The site on the carrier domain of pynA, a hybrid PKS-NRPS synthetase from Aspergillus niger, combines exposed hydrophobic side chains with nearby charges of both signs. A binder has to cover the oily patch while leaving the polar groups around it with partners or access to water. Here the binder is a nanobody. All structures and binding outcomes below come from computational prediction, and none has been measured experimentally.

Target: ERTTLVLSAFIEKVADVLSVSVDSIESANPLSAYGLDSIIAVEFRKWFSRSVGVEIALFDVLGAPSIFALVTKASGLI

Starting nanobody: QVQLQESGGGLVEAGGSLRLSCLGSGLTVRYYNMGWFRQAPGKEREFVASISRTGSSTNYADSVKGRFTISRDNAKNTVYLQMSSLKPEDTAVYYCAGELRDDGLVWGQGTQVTVSS

Structure prediction before any mutation:
């Protein structure tokens, strides 16, 4: 349930930052499928810190095998 | 001035192995999450592997899982990338990177890996 709420919010953030539609984002895909780079990864790390209250390593954002895996990791830190 | 110094690249036949090293010549690696990236000609630099400061957590790109292993030896101030079962598509310049506390990255100069078919 908490993971589902965080996932929905994060997908909206991804869509906004990367200028793609929410409908085009699949949580089974890594962020690299949507044009992730290290600058954008910092923005997502900051989003998790400010919006979810969790500290995720930059390399976890960059290296997560999927959006779902990243969100699951972040939700486990709440 | 160089903070991270990669070595161990070279020419290797497909199916072969190489071990890359990343020496923290101007950076004390035990304080940082460390990673490897690669850039093939005409492509964007892509994530390969990372290891947490303590060594307790690792990440791998799907394309290298099961073939590459990242490790660290903090006493030697060094991070390694053991590459096995190499394929021509692994041909790239490999870069070591450290994750700074301010979300910045420090990069090495890169080492070329060429996998011949």
């Amino acid at each position: 349930e908490r993971t589902t709420l965080v996932l929905s919010a994060f997908i909206e953030k991804v869509a906004d930052v990367l200028s793609v539609s929410v409908d085009s984002i699949e949580s089974a895909n890594p962020l690299s499928a949507y044009g992730l780079d290290s600058i954008i990864a910092v923005e997502f790390r900051k989003w998790f810190s400010r919006s979810v209250g969790v500290e995720i390593a930059l390399f976890d954002v960059l290296g997560a095998p999927s959006i779902f895996a990243l969100v699951t990791k972040a939700s486990g830190l709440i | 001035q160089v903070q991270l110094q990669e070595s161990g690249g070279g020419l290797v036949e497909a199916g072969g192995s190489l071990r890359l090293s990343c020496l923290g010549s101007g950076l004390t690696v035990r304080y940082y999450n460390m990673g490897w990236f690669r850039q093939a000609p005409g492509k964007e630099r892509e994530f390969v592997a990372s290891i947490s400061r303590t060594g307790s957590s690792t990440n791998y790109a799907d394309s290298v899982k099961g073939r590459f292993t990242i490790s660290r030896d903090n006493a030697k101030n060094t991070v390694y990338l053991q590459m096995s079962s190499l394929k021509p598509e692994d041909t790239a310049v490999y870069y070591c990177a450290g994750e700074l506390r301010d979300d910045g990255l420090v990069w090495g100069q890169g080492t070329q890996v060429t996998v011949s078919s």

Residues are numbered sequentially along each chain, without antibody-specific numbering. In the starting model, the nanobody's N33, F37, S50, E99 and L105 surround the target's F59. Its F47 meets the target's L62 and G63, and its D103 forms a salt bridge with the target's R45. Each round applies one or more swaps to the working design, the best nanobody so far, and is judged against it.

## Round 1: Position 34

M34→V shortens a CDR1 side chain that only grazes the target's F59. Predicted affinity falls, and the starting sequence remains the working design. The variant cannot be placed reliably on the target. So faint a contact explains little, but this position usually faces the nanobody's core, where a β-branched valine may support the loop differently.

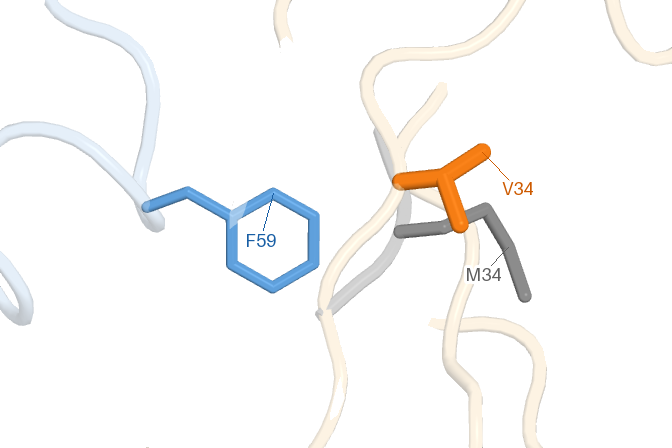
M34→V is shown near the target's F59, with the old side chain gray, the new one orange and target residues blue. Only one of the repeated predictions is pictured each time, with dashes for its possible hydrogen bonds; the text goes by what most predictions agree on, which may be fewer bonds.

## Round 2: Positions 50, 99 and 105

S50→I in CDR2 accompanies E99→T and L105→F in CDR3. All three original residues touch the target's F59. E99 and L105 also meet its L58, and E99 lies against its A57 and hydrogen-bonds to the backbone of L58 and F59.

The combination is expected to reduce affinity and is discarded. No dependable binding geometry emerges. Threonine probably cannot reach the backbone as glutamate does, although the three effects cannot be separated.

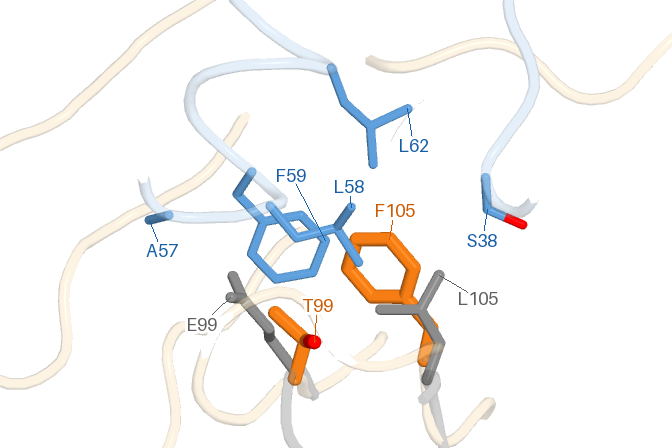
E99→T and L105→F are overlaid on the earlier pose, beside the target's S38, A57, L58, F59 and L62.

## Round 3: Position 59

N59→G removes a CDR2 side chain from a residue that hydrogen-bonds to the target's D60 and rests against its G63. The swap is computed to be unfavorable, so asparagine stays. The model leaves the complex unresolved. Losing a polar partner for the aspartate is a plausible cost, as is glycine's greater flexibility.

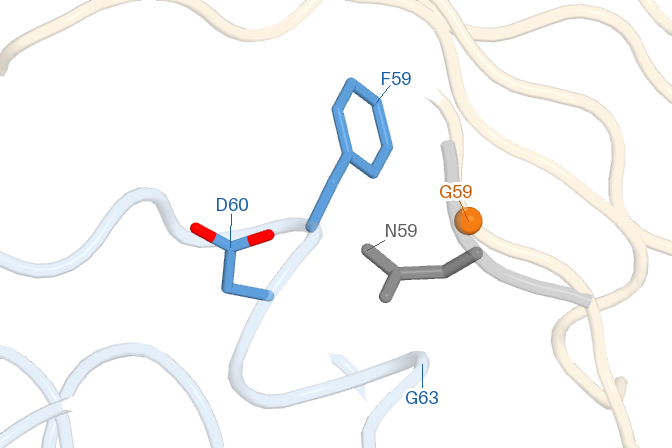
N59→G is shown with the target's F59, D60 and G63.

## Round 4: Positions 35, 57 and 99

G35→R in CDR1, S57→G in CDR2 and E99→N are made together. G35 brushes the target's F59, S57 lies at the fringe of its D60 and K73, and E99 supplies the backbone hydrogen bonds.

This set is predicted to be deleterious and is dropped. With the variant's placement uncertain, the cause is open: arginine could crowd the hydrophobic patch, or the shorter, neutral asparagine could weaken the hold on the backbone.

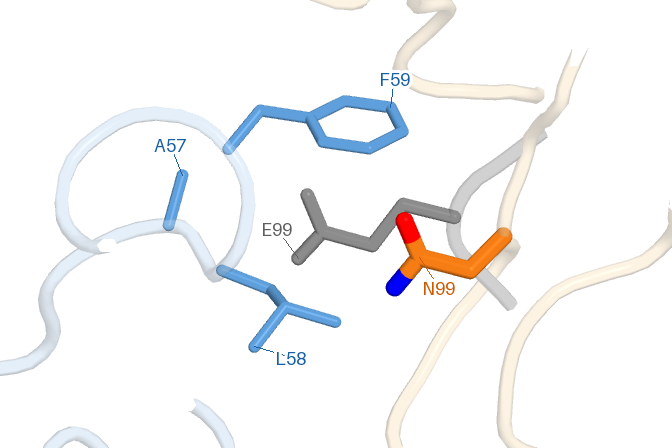
E99→N is superimposed on the earlier pose, near the target's A57, L58 and F59.

## Round 5: Position 105

L105→T alters the CDR3 leucine that lies against the target's L58 and F59. Predicted affinity drops, and leucine is retained. Although the model offers no trustworthy arrangement, this lone swap suggests that a small, partly polar side chain covers those two hydrophobic residues poorly.

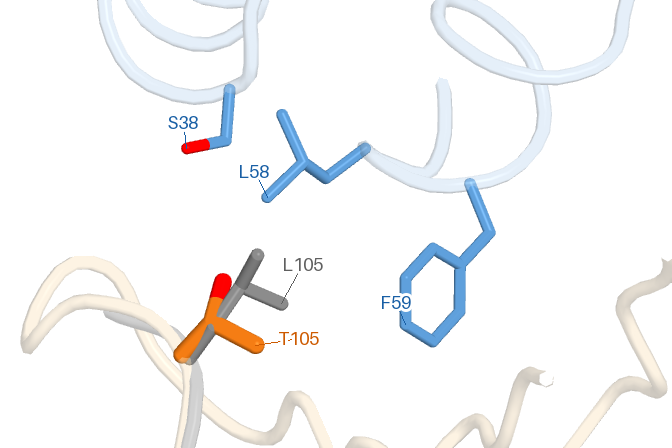
L105→T is overlaid on the earlier pose, with the target's S38, L58 and F59.

## Round 6: Positions 35, 98 and 105

G35→A, G98→L and L105→F each add bulk. The glycines, in CDR1 and CDR3 respectively, skim the target's F59, while L105 contacts its L58 and F59.

Together the swaps are expected to reduce affinity, and none is kept. The binding mode is uncertain. The glycines may leave room that the target's ring needs, but no single swap can be blamed.

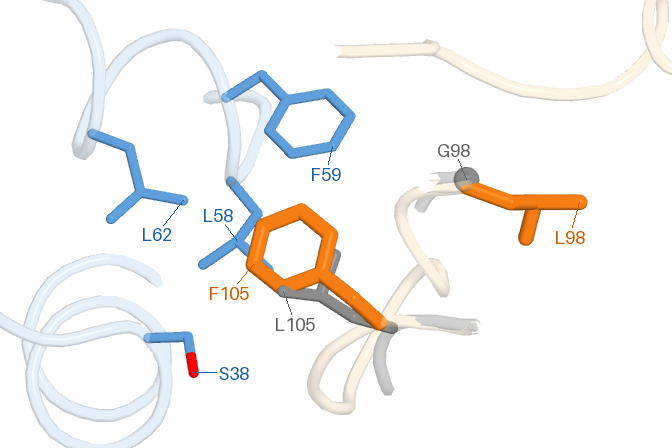
L105→F and G98→L are superimposed on the earlier pose, beside the target's S38, L58, F59 and L62.

## Round 7: Position 99

E99→D keeps the negative charge while removing one methylene from the residue that touches the target's A57 and hydrogen-bonds to its L58 and F59 backbone. Predicted affinity rises, and the variant becomes the working design.

D99 still touches the target's L58 and F59, but loses A57 and the hydrogen bonds, and the nanobody shifts. Its D102 gains a salt bridge with the target's R45, while its L105 gains contact and a backbone hydrogen bond with the target's S38. The nanobody's F47, N59 and D103 lose their contacts with the target's L62, G63 and V42, respectively. The benefit seems to come from this repositioning, since position 99 itself does less.

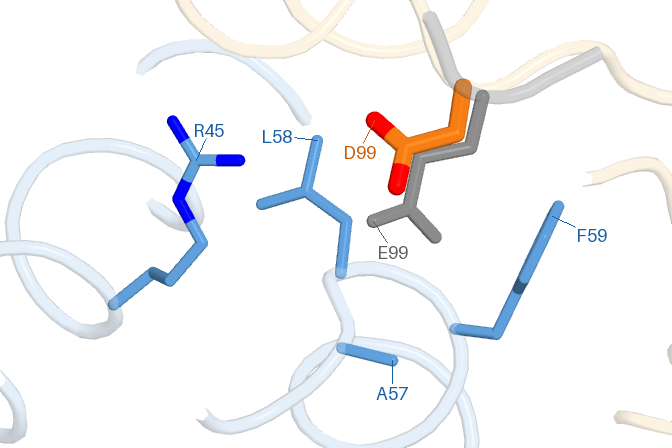
E99→D is shown with the target's R45, A57, L58 and F59.

## Round 8: Positions 29, 101 and 105

V29→I in CDR1 joins R101→G and L105→F in CDR3. V29 has no lasting contact with the target, and R101 only grazes its V42, R45 and L58. L105 now touches the target's S38, L58, F59 and L62, with the backbone hydrogen bond to S38.

The result is computed to be strongly unfavorable, leaving the D99 variant as the working design. No credible complex is obtained, and the old contacts do not reveal which swap is responsible.

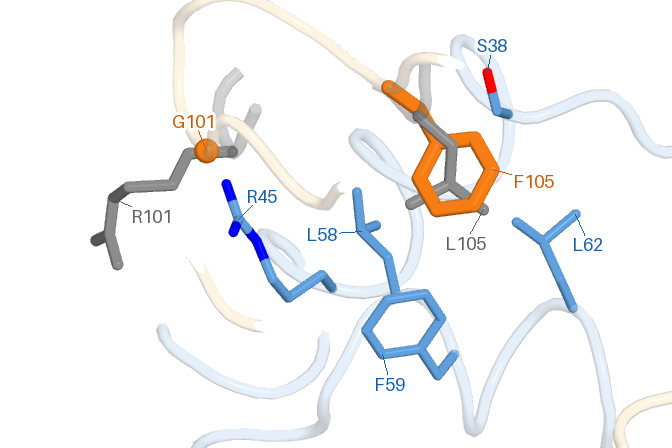
L105→F and R101→G are overlaid on the earlier pose, near the target's S38, R45, L58, F59 and L62.

## Round 9: Positions 99, 101 and 105

D99→E is combined with R101→G and L105→F. Beforehand, D99 touches the target's L58 and F59, R101 skirts its V42, R45 and L58, and L105 spans its S38, L58, F59 and L62. Predicted affinity rises sharply, and all three swaps enter the working design.

E99 recovers the target's A57 and the backbone hydrogen bonds. F105 covers the same residues as leucine, without the hydrogen bond to S38, and G101 remains marginal. In the framework, F37 reaches the target's S38 and F47 regains its L62, although E44 comes near the like-charged D37 of the target.

An aromatic ring plausibly fills the patch better, and removing arginine may ease repulsion from the target's R45 or let the loop bend. Yet both swaps also appear in round 8, so their value apparently depends on having E99, V29 or both.

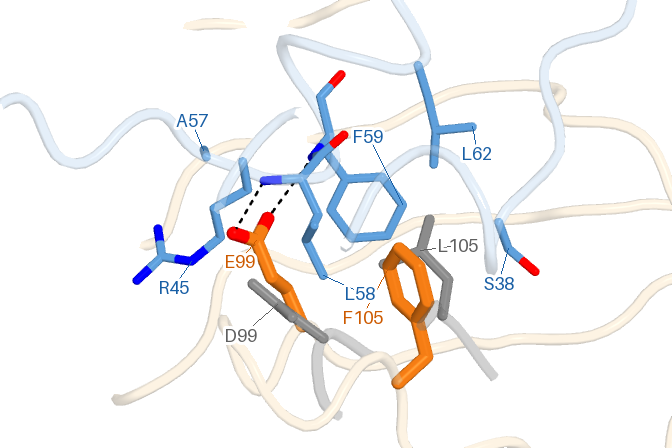
L105→F and D99→E are shown with the target's S38, R45, A57, L58, F59 and L62.

## Round 10: Positions 34, 50 and 102

The swaps are M34→L, S50→L and D102→F. M34 grazes the target's F59 and S50 sits against it, while D102, in CDR3, pairs with the target's R45 and touches its K46.

A large loss of affinity is predicted, and the working design stands. The variant finds no well-defined position. Phenylalanine cannot form the salt bridge, and leucine at 50 may crowd the target's F59; either could contribute.

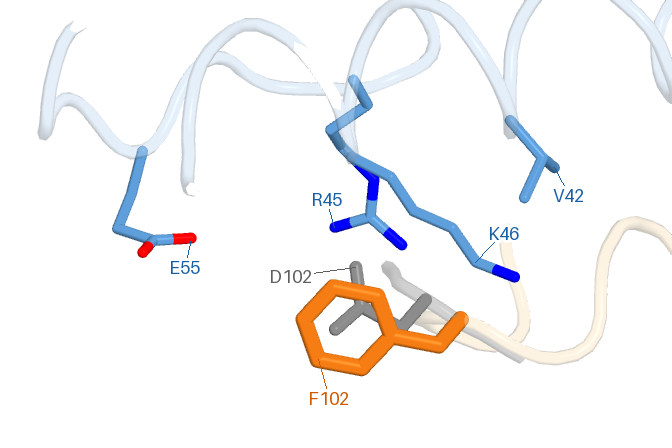
D102→F is shown near the target's V42, R45, K46 and E55.

## Round 11: Positions 33, 102 and 105

N33→A trims a CDR1 residue touching the target's F59. D102→N neutralizes the partner of the target's R45, and F105→L removes the ring lying across its S38, L58, F59 and L62.

These swaps are predicted to be highly deleterious and are not adopted. The modelled complex is too uncertain to interpret, but losing charge pairing and surface coverage together would account for the decline.

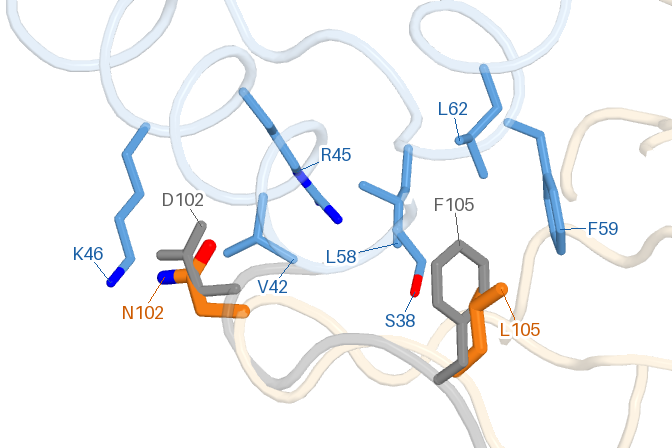
F105→L and D102→N are shown with the target's S38, V42, R45, K46, L58, F59 and L62.

## Round 12: Positions 28, 101 and 105

T28→P changes a CDR1 residue with no persistent target contact. G101→R restores arginine at the edge of the target's V42, R45 and L58, and F105→L restores leucine where the ring covers the hydrophobic patch.

Predicted affinity falls steeply, so the working design is unchanged. No reliable pose results. Apart from the proline, this is the starting sequence, which fits a joint benefit from G101 and F105, though proline may carry its own cost.

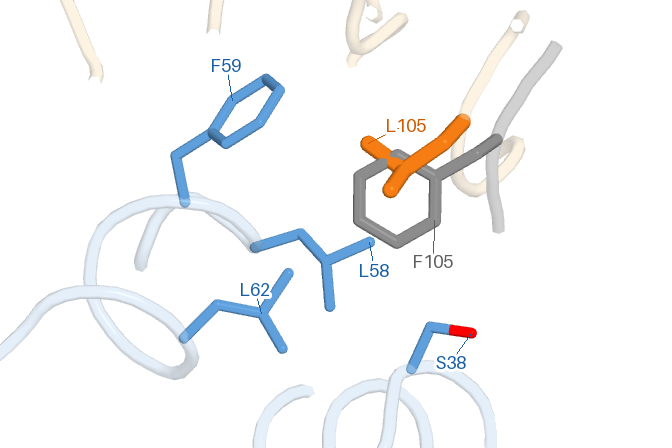
F105→L is shown beside the target's S38, L58, F59 and L62.

## Round 13: Position 31

Y31→N replaces a CDR1 aromatic residue that makes no sustained contact with the target. The swap is predicted to be roughly neutral, and tyrosine is kept. Asparagine also stays clear of the target, which probably explains the tolerance.

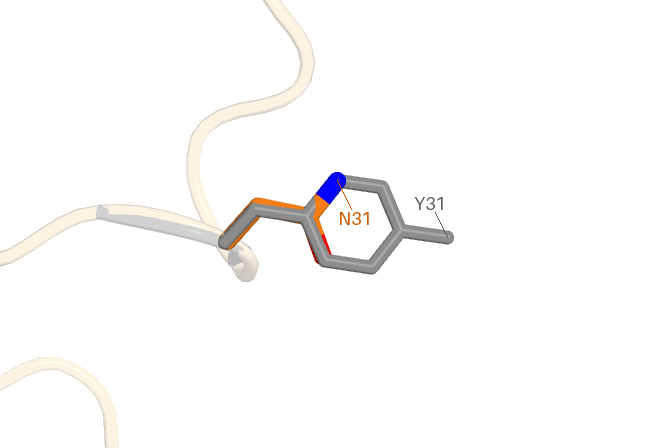
Y31→N is shown, with no target residue close enough to draw.

## Round 14: Position 105

F105→I substitutes a branched aliphatic side chain for the ring contacting the target's S38, L58, F59 and L62. It is expected to reduce affinity greatly, and phenylalanine stays.

Isoleucine touches the same residues, but its surroundings change. The nanobody's F37 loses the target's S38 and its F47 loses the target's F59. Its A97 gains contact with that F59, and its E44 leaves the target's D37, evidently without compensating. This isolated swap suggests that the ring's size and flat shape matter beyond hydrophobicity alone.

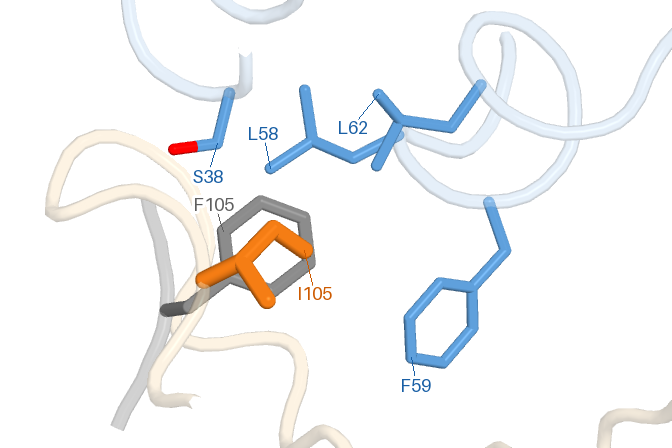
F105→I is shown with the target's S38, L58, F59 and L62.

## Round 15: Position 104

G104→R puts a long cation in CDR3 where glycine lightly contacts the target's V42 and L58. The swap is computed to be very unfavorable and is set aside.

Arginine merely brushes the target's L58. The nanobody's D102 loses the target's R45 and K46, while its D103 takes over the salt bridge and touches the target's V42. Framework F37 loses the target's S38. The loop appears to rearrange without gaining a useful arginine contact.

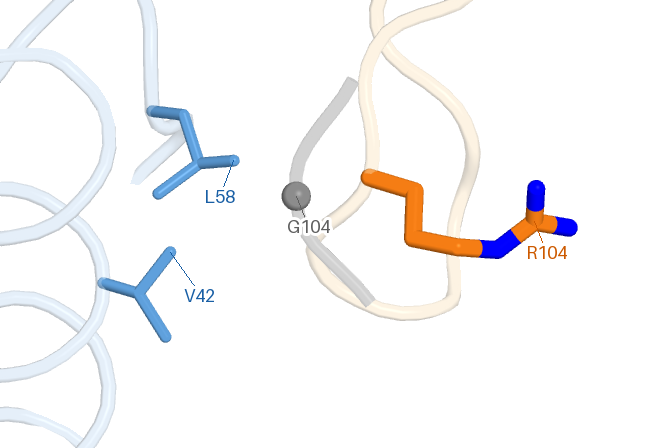
G104→R is shown near the target's V42 and L58.

## Round 16: Position 104

G104→K places a slimmer cation at the same glycine, beside the target's V42 and L58. Predicted affinity falls markedly, and glycine remains.

Lysine reproduces arginine's pattern: the salt bridge passes from the nanobody's D102 to D103, and its F37 loses the target's S38. Bulk, positive charge near the target's R45, or loss of glycine's backbone freedom could explain both results.

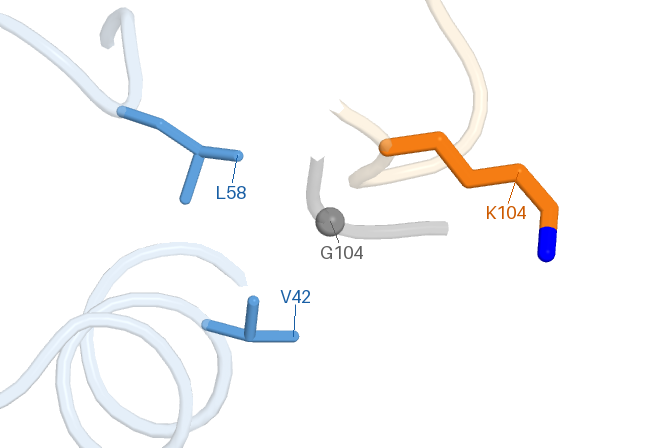
G104→K is shown near the target's V42 and L58.

## What the target asks of a binder

The best design comes from round 9 and differs from the start only by R101→G and L105→F. Its interface is modelled with confidence, and its predicted affinity is far higher.

Final nanobody: QVQLQESGGGLVEAGGSLRLSCLGSGLTVRYYNMGWFRQAPGKEREFVASISRTGSSTNYADSVKGRFTISRDNAKNTVYLQMSSLKPEDTAVYYCAGELGDDGFVWGQGTQVTVSS

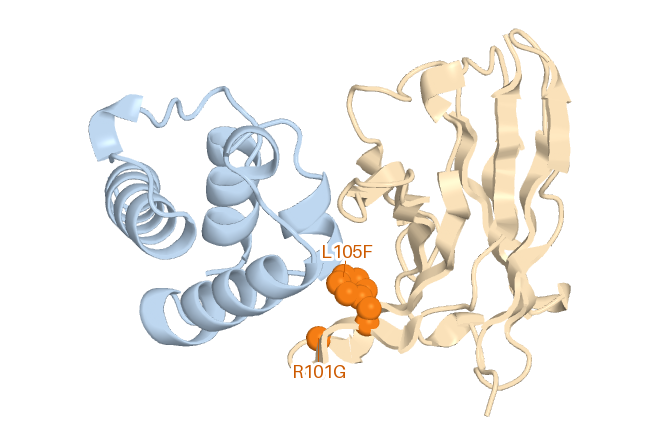
The whole final complex is shown with the target pale blue, the nanobody pale orange and the side chains that differ from the start as orange spheres.

The predictions favor enclosing the target's F59 and covering its neighbors L58 and L62. On the nanobody, this calls for phenylalanine at 105, supported by framework F37 and F47, with compact N33 and S50 alongside. Polar contacts complete the fit: E99 reaches the target's L58 and F59 backbone, N59 hydrogen-bonds to its D60 and F59 backbone, and D102 pairs with its R45. Aspartate at 99 is favored in the starting background, but the best combination uses glutamate with G101 and F105.

The predictions argue against isoleucine or threonine at 105, long cations at 104, glycine at 59 and valine at 34. Added bulk at 35, 50 or 98 and loss of the charge at 102 are also suspect, though tested only alongside other swaps. Overall, they favor an aromatic cover for the hydrophobic patch, well-placed acids at its rim, and glycines where CDR3 appears to need room.